# Mutating a minibinder against a Cro/CI family regulator

The target is a Cro/CI family transcriptional regulator from Burkholderiales.

Target sequence: MDLSNYLASKKITQASFAVRLGVSQGLVYQWLTGRRPIAIDKCVAIERVTDGEVGRRDLRPADWYLIWPELAGGATGESK

Starting binder sequence: SMIIISLIKSLISILKNEKDINKALDVAYEYYKKEPEIKIIAMRIMDFVEKIDEDPSFSKEEKIDLIIKRLEELLKKLEQ

Computed backbone of the complex, before any changes:
Amino acid sequence: MDLSNYLASKKITQASFAVRLGVSQGLVYQWLTGRRPIAIDKCVAIERVTDGEVGRRDLRPADWYLIWPELAGGATGESK
Amino acid sequence: SMIIISLIKSLISILKNEKDINKALDVAYEYYKKEPEIKIIAMRIMDFVEKIDEDPSFSKEEKIDLIIKRLEELLKKLEQ
């Protein structure tokens, strides 16, 4: 689920979401307007706070495979 | 790589001369988009700059000084 749809579906404001993540509301606004990619550590934090409903692949659809190649090939993730 | 050094020097110049963290992030994003060889390093620079910029315990002047210090440390390591 993309972040915009998540916030709308949960009726969470940008300001409230910013407080939850410990970031400025302006940064959340930049995420939603797509000025720059969401920082790697923020992608992980958003996925955690949303209980996986907004995943790292949703947050960086253009380059997640460069950052987290282990997510390629599905959700099994049991390699070791 | 000379491209990474060029990026770092450009960011230091912007921060010293213009004191504009947001412009520095936009320049780093241009390198990220245009320079596949340094994409991961450009991304990590954007991440730590944004992390410092979002820390409410620092003034703008302190944020700029910390970012410049981290960039100068990285530049020194790359030139060894």

All structures and binding effects here are computed rather than measured, so they may be mistaken.

## Trial 1

Does changing the binder's glutamate 54 to threonine improve predicted affinity? No, it stays about the same. In helix 3, Glu54 hydrogen bonds to the side chain and backbone of target Ser24 and rests against target Leu27. Threonine keeps only the leucine contact, suggesting that the hydrogen bonds are dispensable here. The starting design remains the parent sequence, on which the next mutation is made.

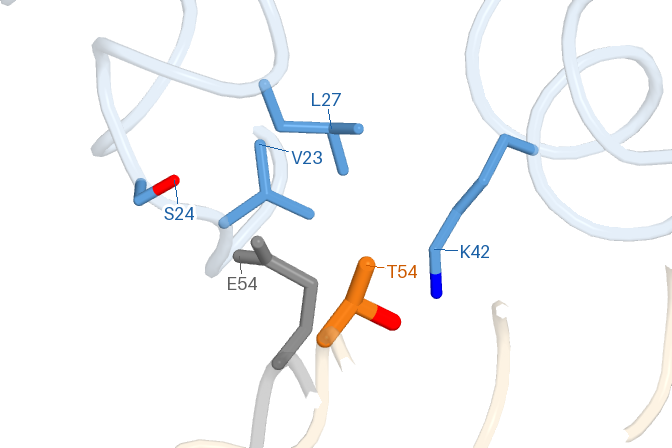
Glutamate 54 to threonine, with the old side chain gray, the new one orange, and target residues including Ser24 and Leu27 blue. Here and below, any dashes link polar atoms that lie close in one sampled model; the text counts only contacts that most of the models share.

## Trial 2

Consider glutamate 54 to alanine. Does it raise, lower or preserve modelled binding? It roughly preserves it. Alanine has no lasting contact with the target, although binder Ile40 now meets target Leu66 and binder Glu50 meets target Ala39. Either Glu54 contributes little or these contacts compensate. The mutation is not kept.

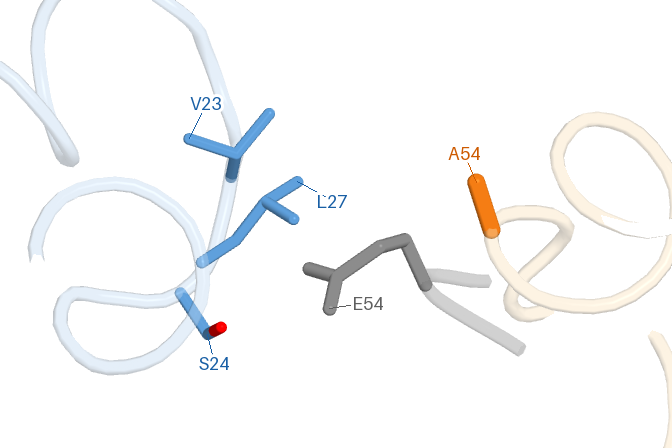
Glutamate 54 to alanine, beside target Val23, Ser24 and Leu27.

## Trial 3

Can you tell whether aspartate 47 to phenylalanine damages the interface? Yes, binding is predicted to suffer. Asp47, in binder helix 3, lies against target Ala39 and Ile40, whereas the mutant cannot be placed reliably on the target. An aromatic ring may be too bulky here, and the parent sequence stands.

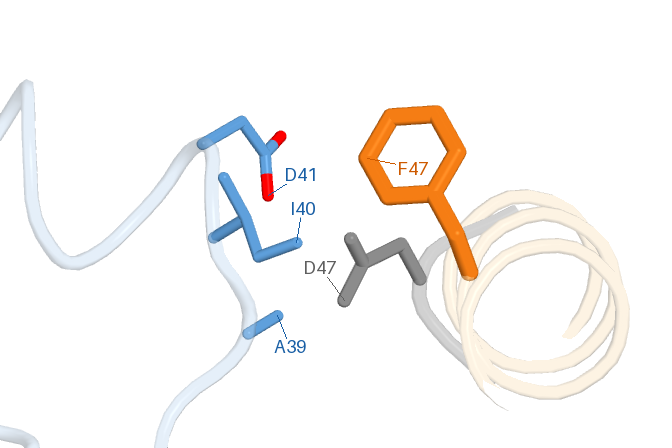
Aspartate 47 to phenylalanine, near target Ala39, Ile40 and Asp41.

## Trial 4

Is leucine 25 to phenylalanine, with aspartate 26 to threonine, a gain for affinity? No, predicted affinity falls sharply. In binder helix 2, Leu25 leans on target Arg36, and Asp26 forms salt bridges with target Arg35 and Arg36. The mutant has no dependable binding position and is dropped. Lost charge pairing is a plausible cause, but the larger ring could also matter.

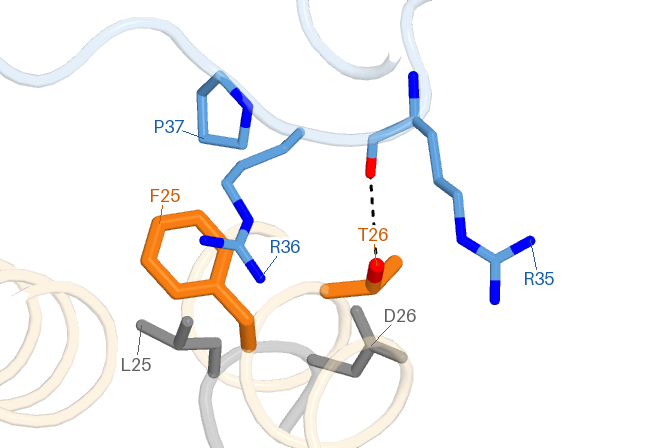
Leucine 25 to phenylalanine and aspartate 26 to threonine, with target Arg35, Arg36 and Pro37.

## Trial 5

Take glutamate 50 to lysine together with glutamate 54 to glycine. Which way does predicted binding move? Far downward, so neither is kept. Both binder glutamates touch target Leu27, and Glu54 also bonds to target Ser24; the mutant's contacts are uncertain. Since position 54 tolerates alanine, suspicion falls on the charge reversal at 50, though glycine may also loosen the helix.

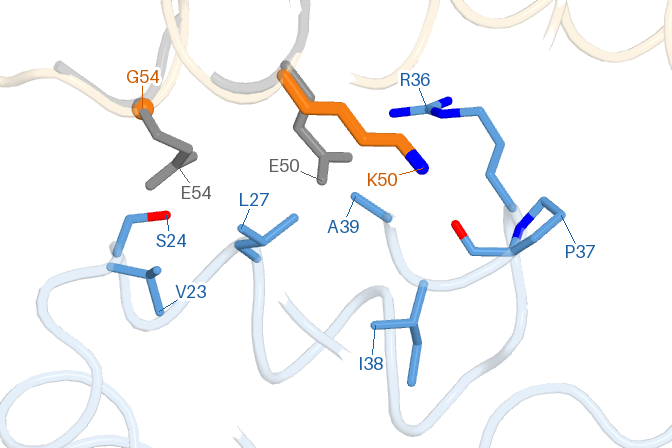
Glutamate 50 to lysine and glutamate 54 to glycine, overlaid on the parent's pose near target Ser24, Leu27 and Arg36.

## Trial 6

Does tyrosine 29 to leucine, paired with leucine 78 to tyrosine, harm the interface? Yes, computed binding suffers badly, and the pair is discarded. Binder Tyr29, in helix 2, sits against target Arg36 and Pro37, while binder Leu78, in helix 4, has no regular target partner. No convincing complex emerges. Losing the ring at 29 seems the likelier cause, although the pair cannot be separated.

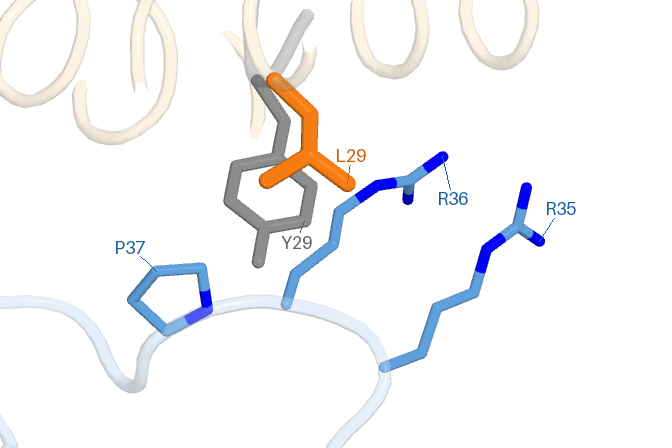
Tyrosine 29 to leucine, beside target Arg35, Arg36 and Pro37.

## Trial 7

Is lysine 39 to glutamate a gain-of-affinity mutation? No, it greatly reduces predicted affinity and is set aside. Lys39, in binder helix 3, rests on target Leu66, and with glutamate the binder's placement becomes unclear. Perhaps the shorter, acidic chain covers leucine poorly or is repelled by target Asp63.

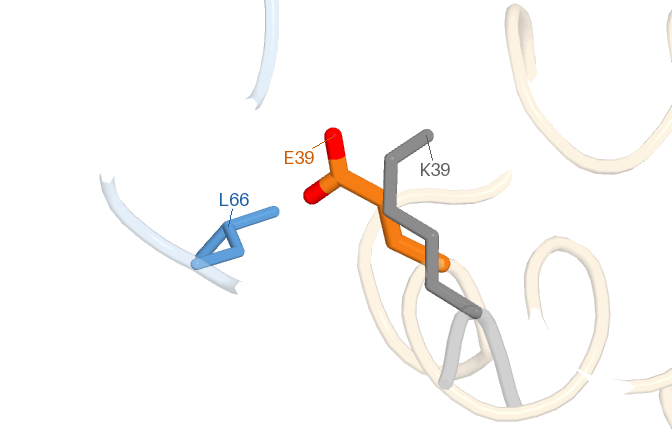
Lysine 39 to glutamate, with target Leu66.

## Trial 8

Suppose we change leucine 25 to methionine and glutamate 54 to lysine. Does modelled binding rise, fall or hold? It falls steeply, so the parent sequence stays. Binder Leu25 contacts target Arg36, and binder Glu54 contacts target Ser24 and Leu27, but their replacements cannot be located with confidence. Added positive charge may suit this arginine-bearing surface poorly, or flexible methionine may fit less well.

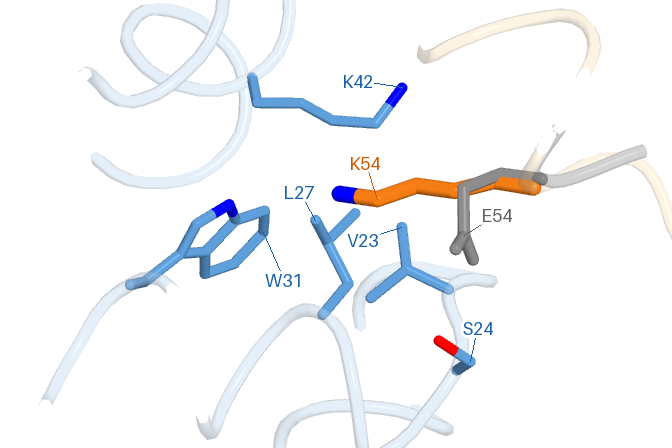
Glutamate 54 to lysine, overlaid on the parent's pose near target Ser24, Leu27 and Lys42.

## Trial 9

Would you expect glutamate 50 to tryptophan to damage the interface? In the prediction it does, severely. Binder Glu50 lies against target Leu27, and tryptophan leaves no trustworthy bound arrangement. A hydrophobic neighbor need not mean there is room for so large a ring, and the lost charge may contribute. The mutation is dropped.

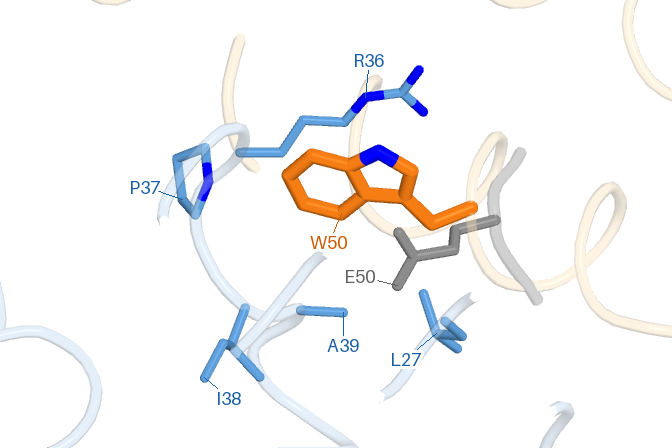
Glutamate 50 to tryptophan, near target Leu27, Pro37 and Ala39.

## Trial 10

Do lysine 39 to alanine and methionine 46 to tyrosine increase affinity? No, predicted affinity declines, and both are left behind. In binder helix 3, Lys39 touches target Leu66, and Met46 touches target Arg36 and Pro37. How the mutant docks is unresolved. Alanine may give up useful contact, or rigid tyrosine may crowd a space that methionine fits.

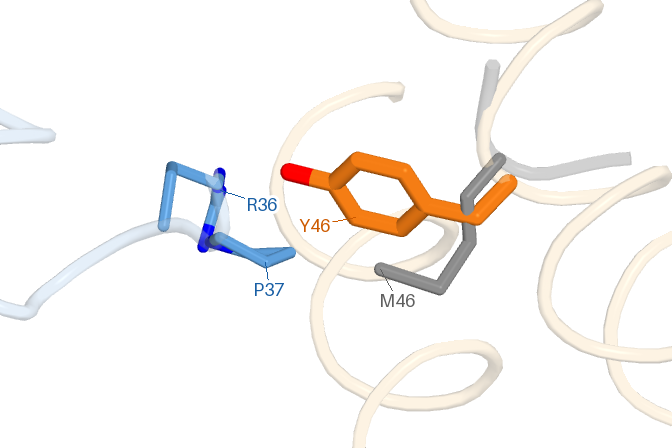
Methionine 46 to tyrosine, with target Arg36 and Pro37.

## Trial 11

Consider the binder's isoleucine 40 to leucine with methionine 43 to isoleucine. Is predicted binding raised, lowered or preserved? It is raised, and this becomes the parent sequence. In helix 3, position 40 goes from no stable contact to grazing target Leu66. Position 43 keeps target Ile67 and trades target Ile40 for Asp63, while binder Glu50 gains target Ala39. The new shapes may fit this largely hydrophobic patch better, though neither mutation can take the credit alone.

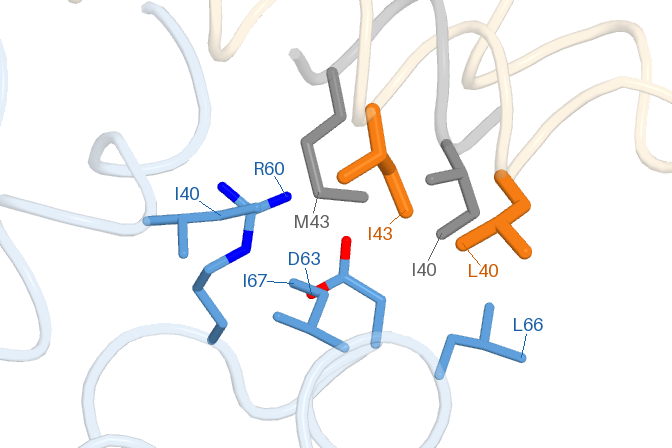
Isoleucine 40 to leucine and methionine 43 to isoleucine, with target Ile40, Asp63, Leu66 and Ile67.

## Trial 12

Can you say whether aspartate 26 to proline, with tyrosine 32 to glutamate, hurts the interface? Yes, expected binding is far weaker, and neither is retained. In helix 2, binder Asp26 pairs with target Arg35 and Arg36, while binder Tyr32 touches and hydrogen bonds to target Asp63. The mutant's orientation is uncertain. Proline removes a charge and may distort the helix, and glutamate may repel that aspartate.

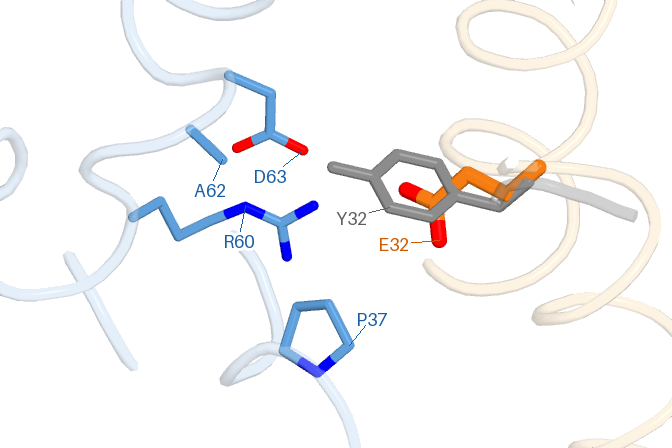
Tyrosine 32 to glutamate, overlaid on the parent's pose near target Pro37, Arg60 and Asp63.

## Trial 13

Is asparagine 22 to glutamate a gain-of-affinity mutation? Yes, predicted affinity improves. Asn22, in binder helix 2, hydrogen bonds to target Arg36, whereas glutamate forms salt bridges with both Arg35 and Arg36. Another acid alongside binder Asp26 probably complements this positive loop more fully. Glu22 joins the parent sequence.

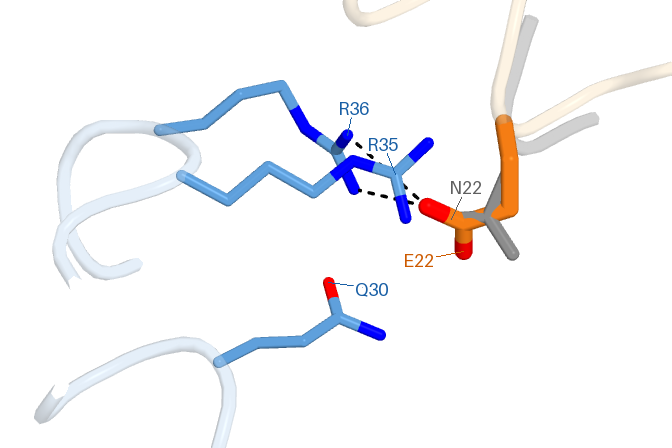
Asparagine 22 to glutamate, with target Gln30, Arg35 and Arg36.

## Trial 14

Now take glutamate 50 to glutamine. Does computed binding strengthen, weaken or hold? It holds about level, and the parent sequence is unchanged. Glutamine retains the contact with target Ala39 and adds a hydrogen bond to the backbone of target Pro37. The negative charge therefore seems unnecessary when a polar side chain of similar size replaces it.

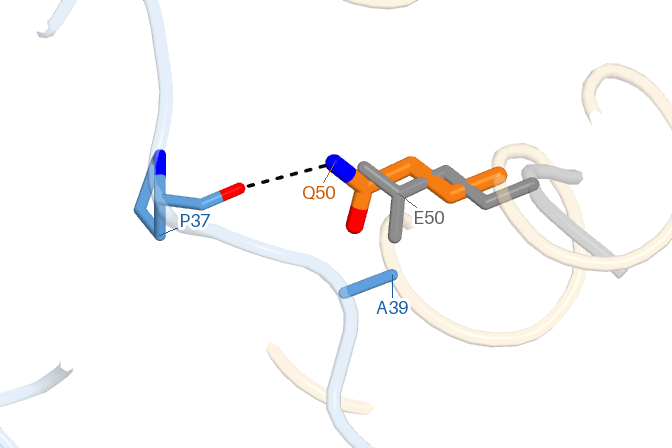
Glutamate 50 to glutamine, beside target Pro37 and Ala39.

## Trial 15

Does aspartate 26 to glutamate damage the interface? Yes, modelled binding weakens, so aspartate stays. Its salt bridges with target Arg35 and Arg36 give way to a faint contact with Arg36. Binder Glu22 also loses its bridge to target Arg35, and binder Lys33 comes near that like-charged arginine. Side-chain length apparently matters here even when charge is conserved.

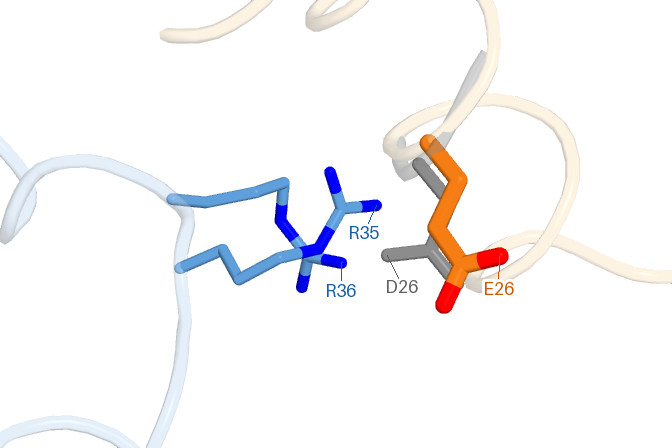
Aspartate 26 to glutamate, with target Arg35 and Arg36.

## Trial 16

Does tyrosine 29 to methionine bring a gain in affinity? No, it brings a large predicted loss and is not kept. Methionine still touches target Arg36 and Pro37. Elsewhere, binder Met46 loses target Arg36, and binder Glu50 exchanges target Ala39 for a salt bridge to that arginine. These shifts do not readily explain so large a drop. Tyrosine's flat ring may support arginine and proline in a way a flexible chain cannot.

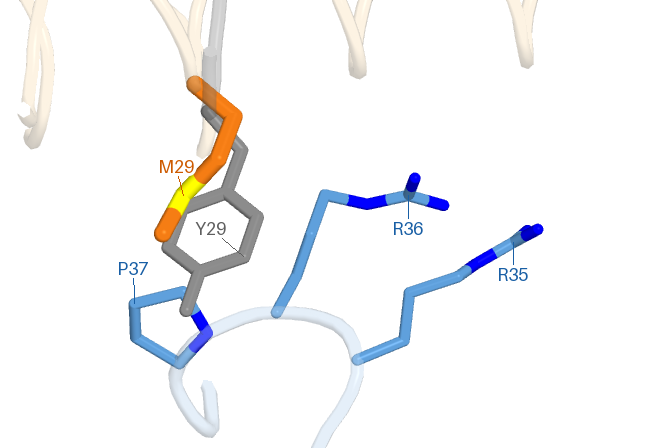
Tyrosine 29 to methionine, beside target Arg35, Arg36 and Pro37.

## Trial 17

Consider lysine 51 to asparagine. Does it raise, lower or preserve predicted binding? It raises it greatly, and Asn51 enters the parent sequence. This helix 3 position swaps a salt bridge with target Asp41 for a hydrogen bond to target Lys42. Packing shifts too: binder Leu40 settles against target Leu66 as binder Lys39 leaves it, binder Ile43 moves from target Asp63 to target Ile40, and binder Asp47 meets target Ala39. Removing a positive charge near the target's lysine may let the helix seat better.

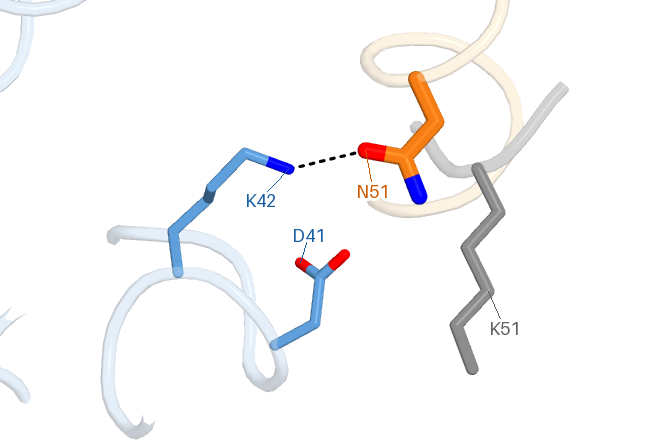
Lysine 51 to asparagine, with target Asp41 and Lys42.

## Trial 18

Would aspartate 47 to glutamine, with asparagine 51 to valine, harm the interface? Yes, binding is predicted to suffer greatly, and both are rejected. Binder Gln47 keeps aspartate's hydrogen bond to the backbone of target Ile40 and gains one to target Asp41, but leaves target Ala39. Valine cannot hydrogen bond to target Lys42 and only brushes Asp41. Binder Glu54 also turns from target Ser24 to Lys42. Losing asparagine's bond may matter, though the longer chain at 47 could share the blame.

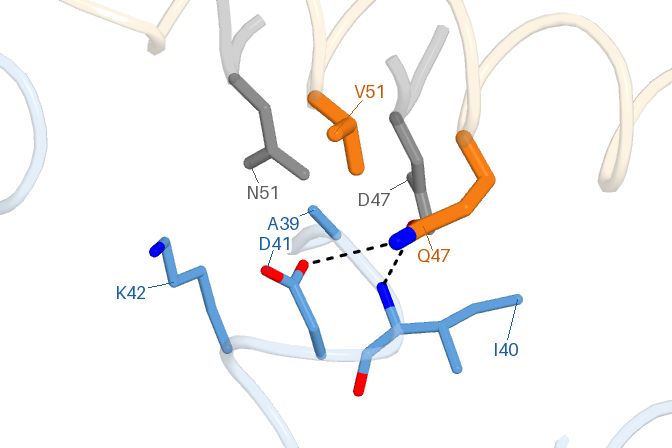
Aspartate 47 to glutamine and asparagine 51 to valine, with target Ala39, Ile40, Asp41 and Lys42.

## What does this target want from a binder?

The best design comes from trial 17 and is predicted to bind far better than the start. It carries asparagine 22 to glutamate, isoleucine 40 to leucine, methionine 43 to isoleucine and lysine 51 to asparagine.

Final binder sequence: SMIIISLIKSLISILKNEKDIEKALDVAYEYYKKEPEIKLIAIRIMDFVENIDEDPSFSKEEKIDLIIKRLEELLKKLEQ

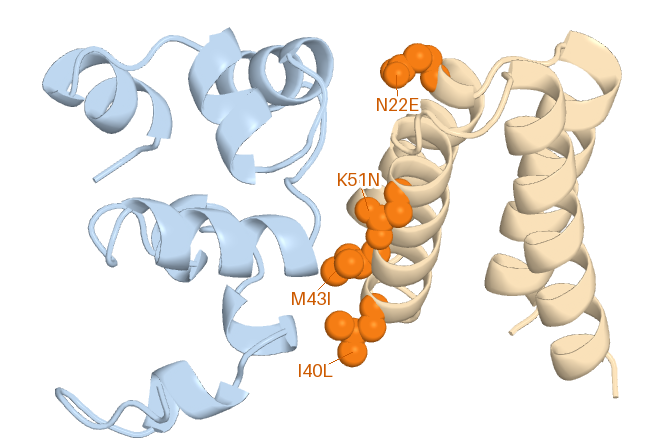
The whole final complex, with the target pale blue, the binder pale orange and side chains that differ from the start as orange spheres.

On binder helix 2, the predictions favor acids facing target Arg35 and Arg36: glutamate at 22 and the shorter aspartate at 26. They also favor tyrosine at 29 against target Arg36 and Pro37. Binder Leu25 and Tyr32 contact target Arg36 and Asp63 respectively, though neither is tested alone.

On binder helix 3, they favor the branched hydrophobic pair Leu40 and Ile43 against target Ile40, Leu66 and Ile67, a compact aspartate at 47, and a neutral, polar asparagine at 51 beside target Lys42. Position 50 accepts glutamate or glutamine, and 54 tolerates threonine or alanine.

The predictions argue against large rings at binder positions 47 and 50, an acid at 39, a longer acid at 26 and loss of the ring at 29. Lysine at 50 or 54 and proline at 26 also look risky, although that evidence comes only from paired mutations.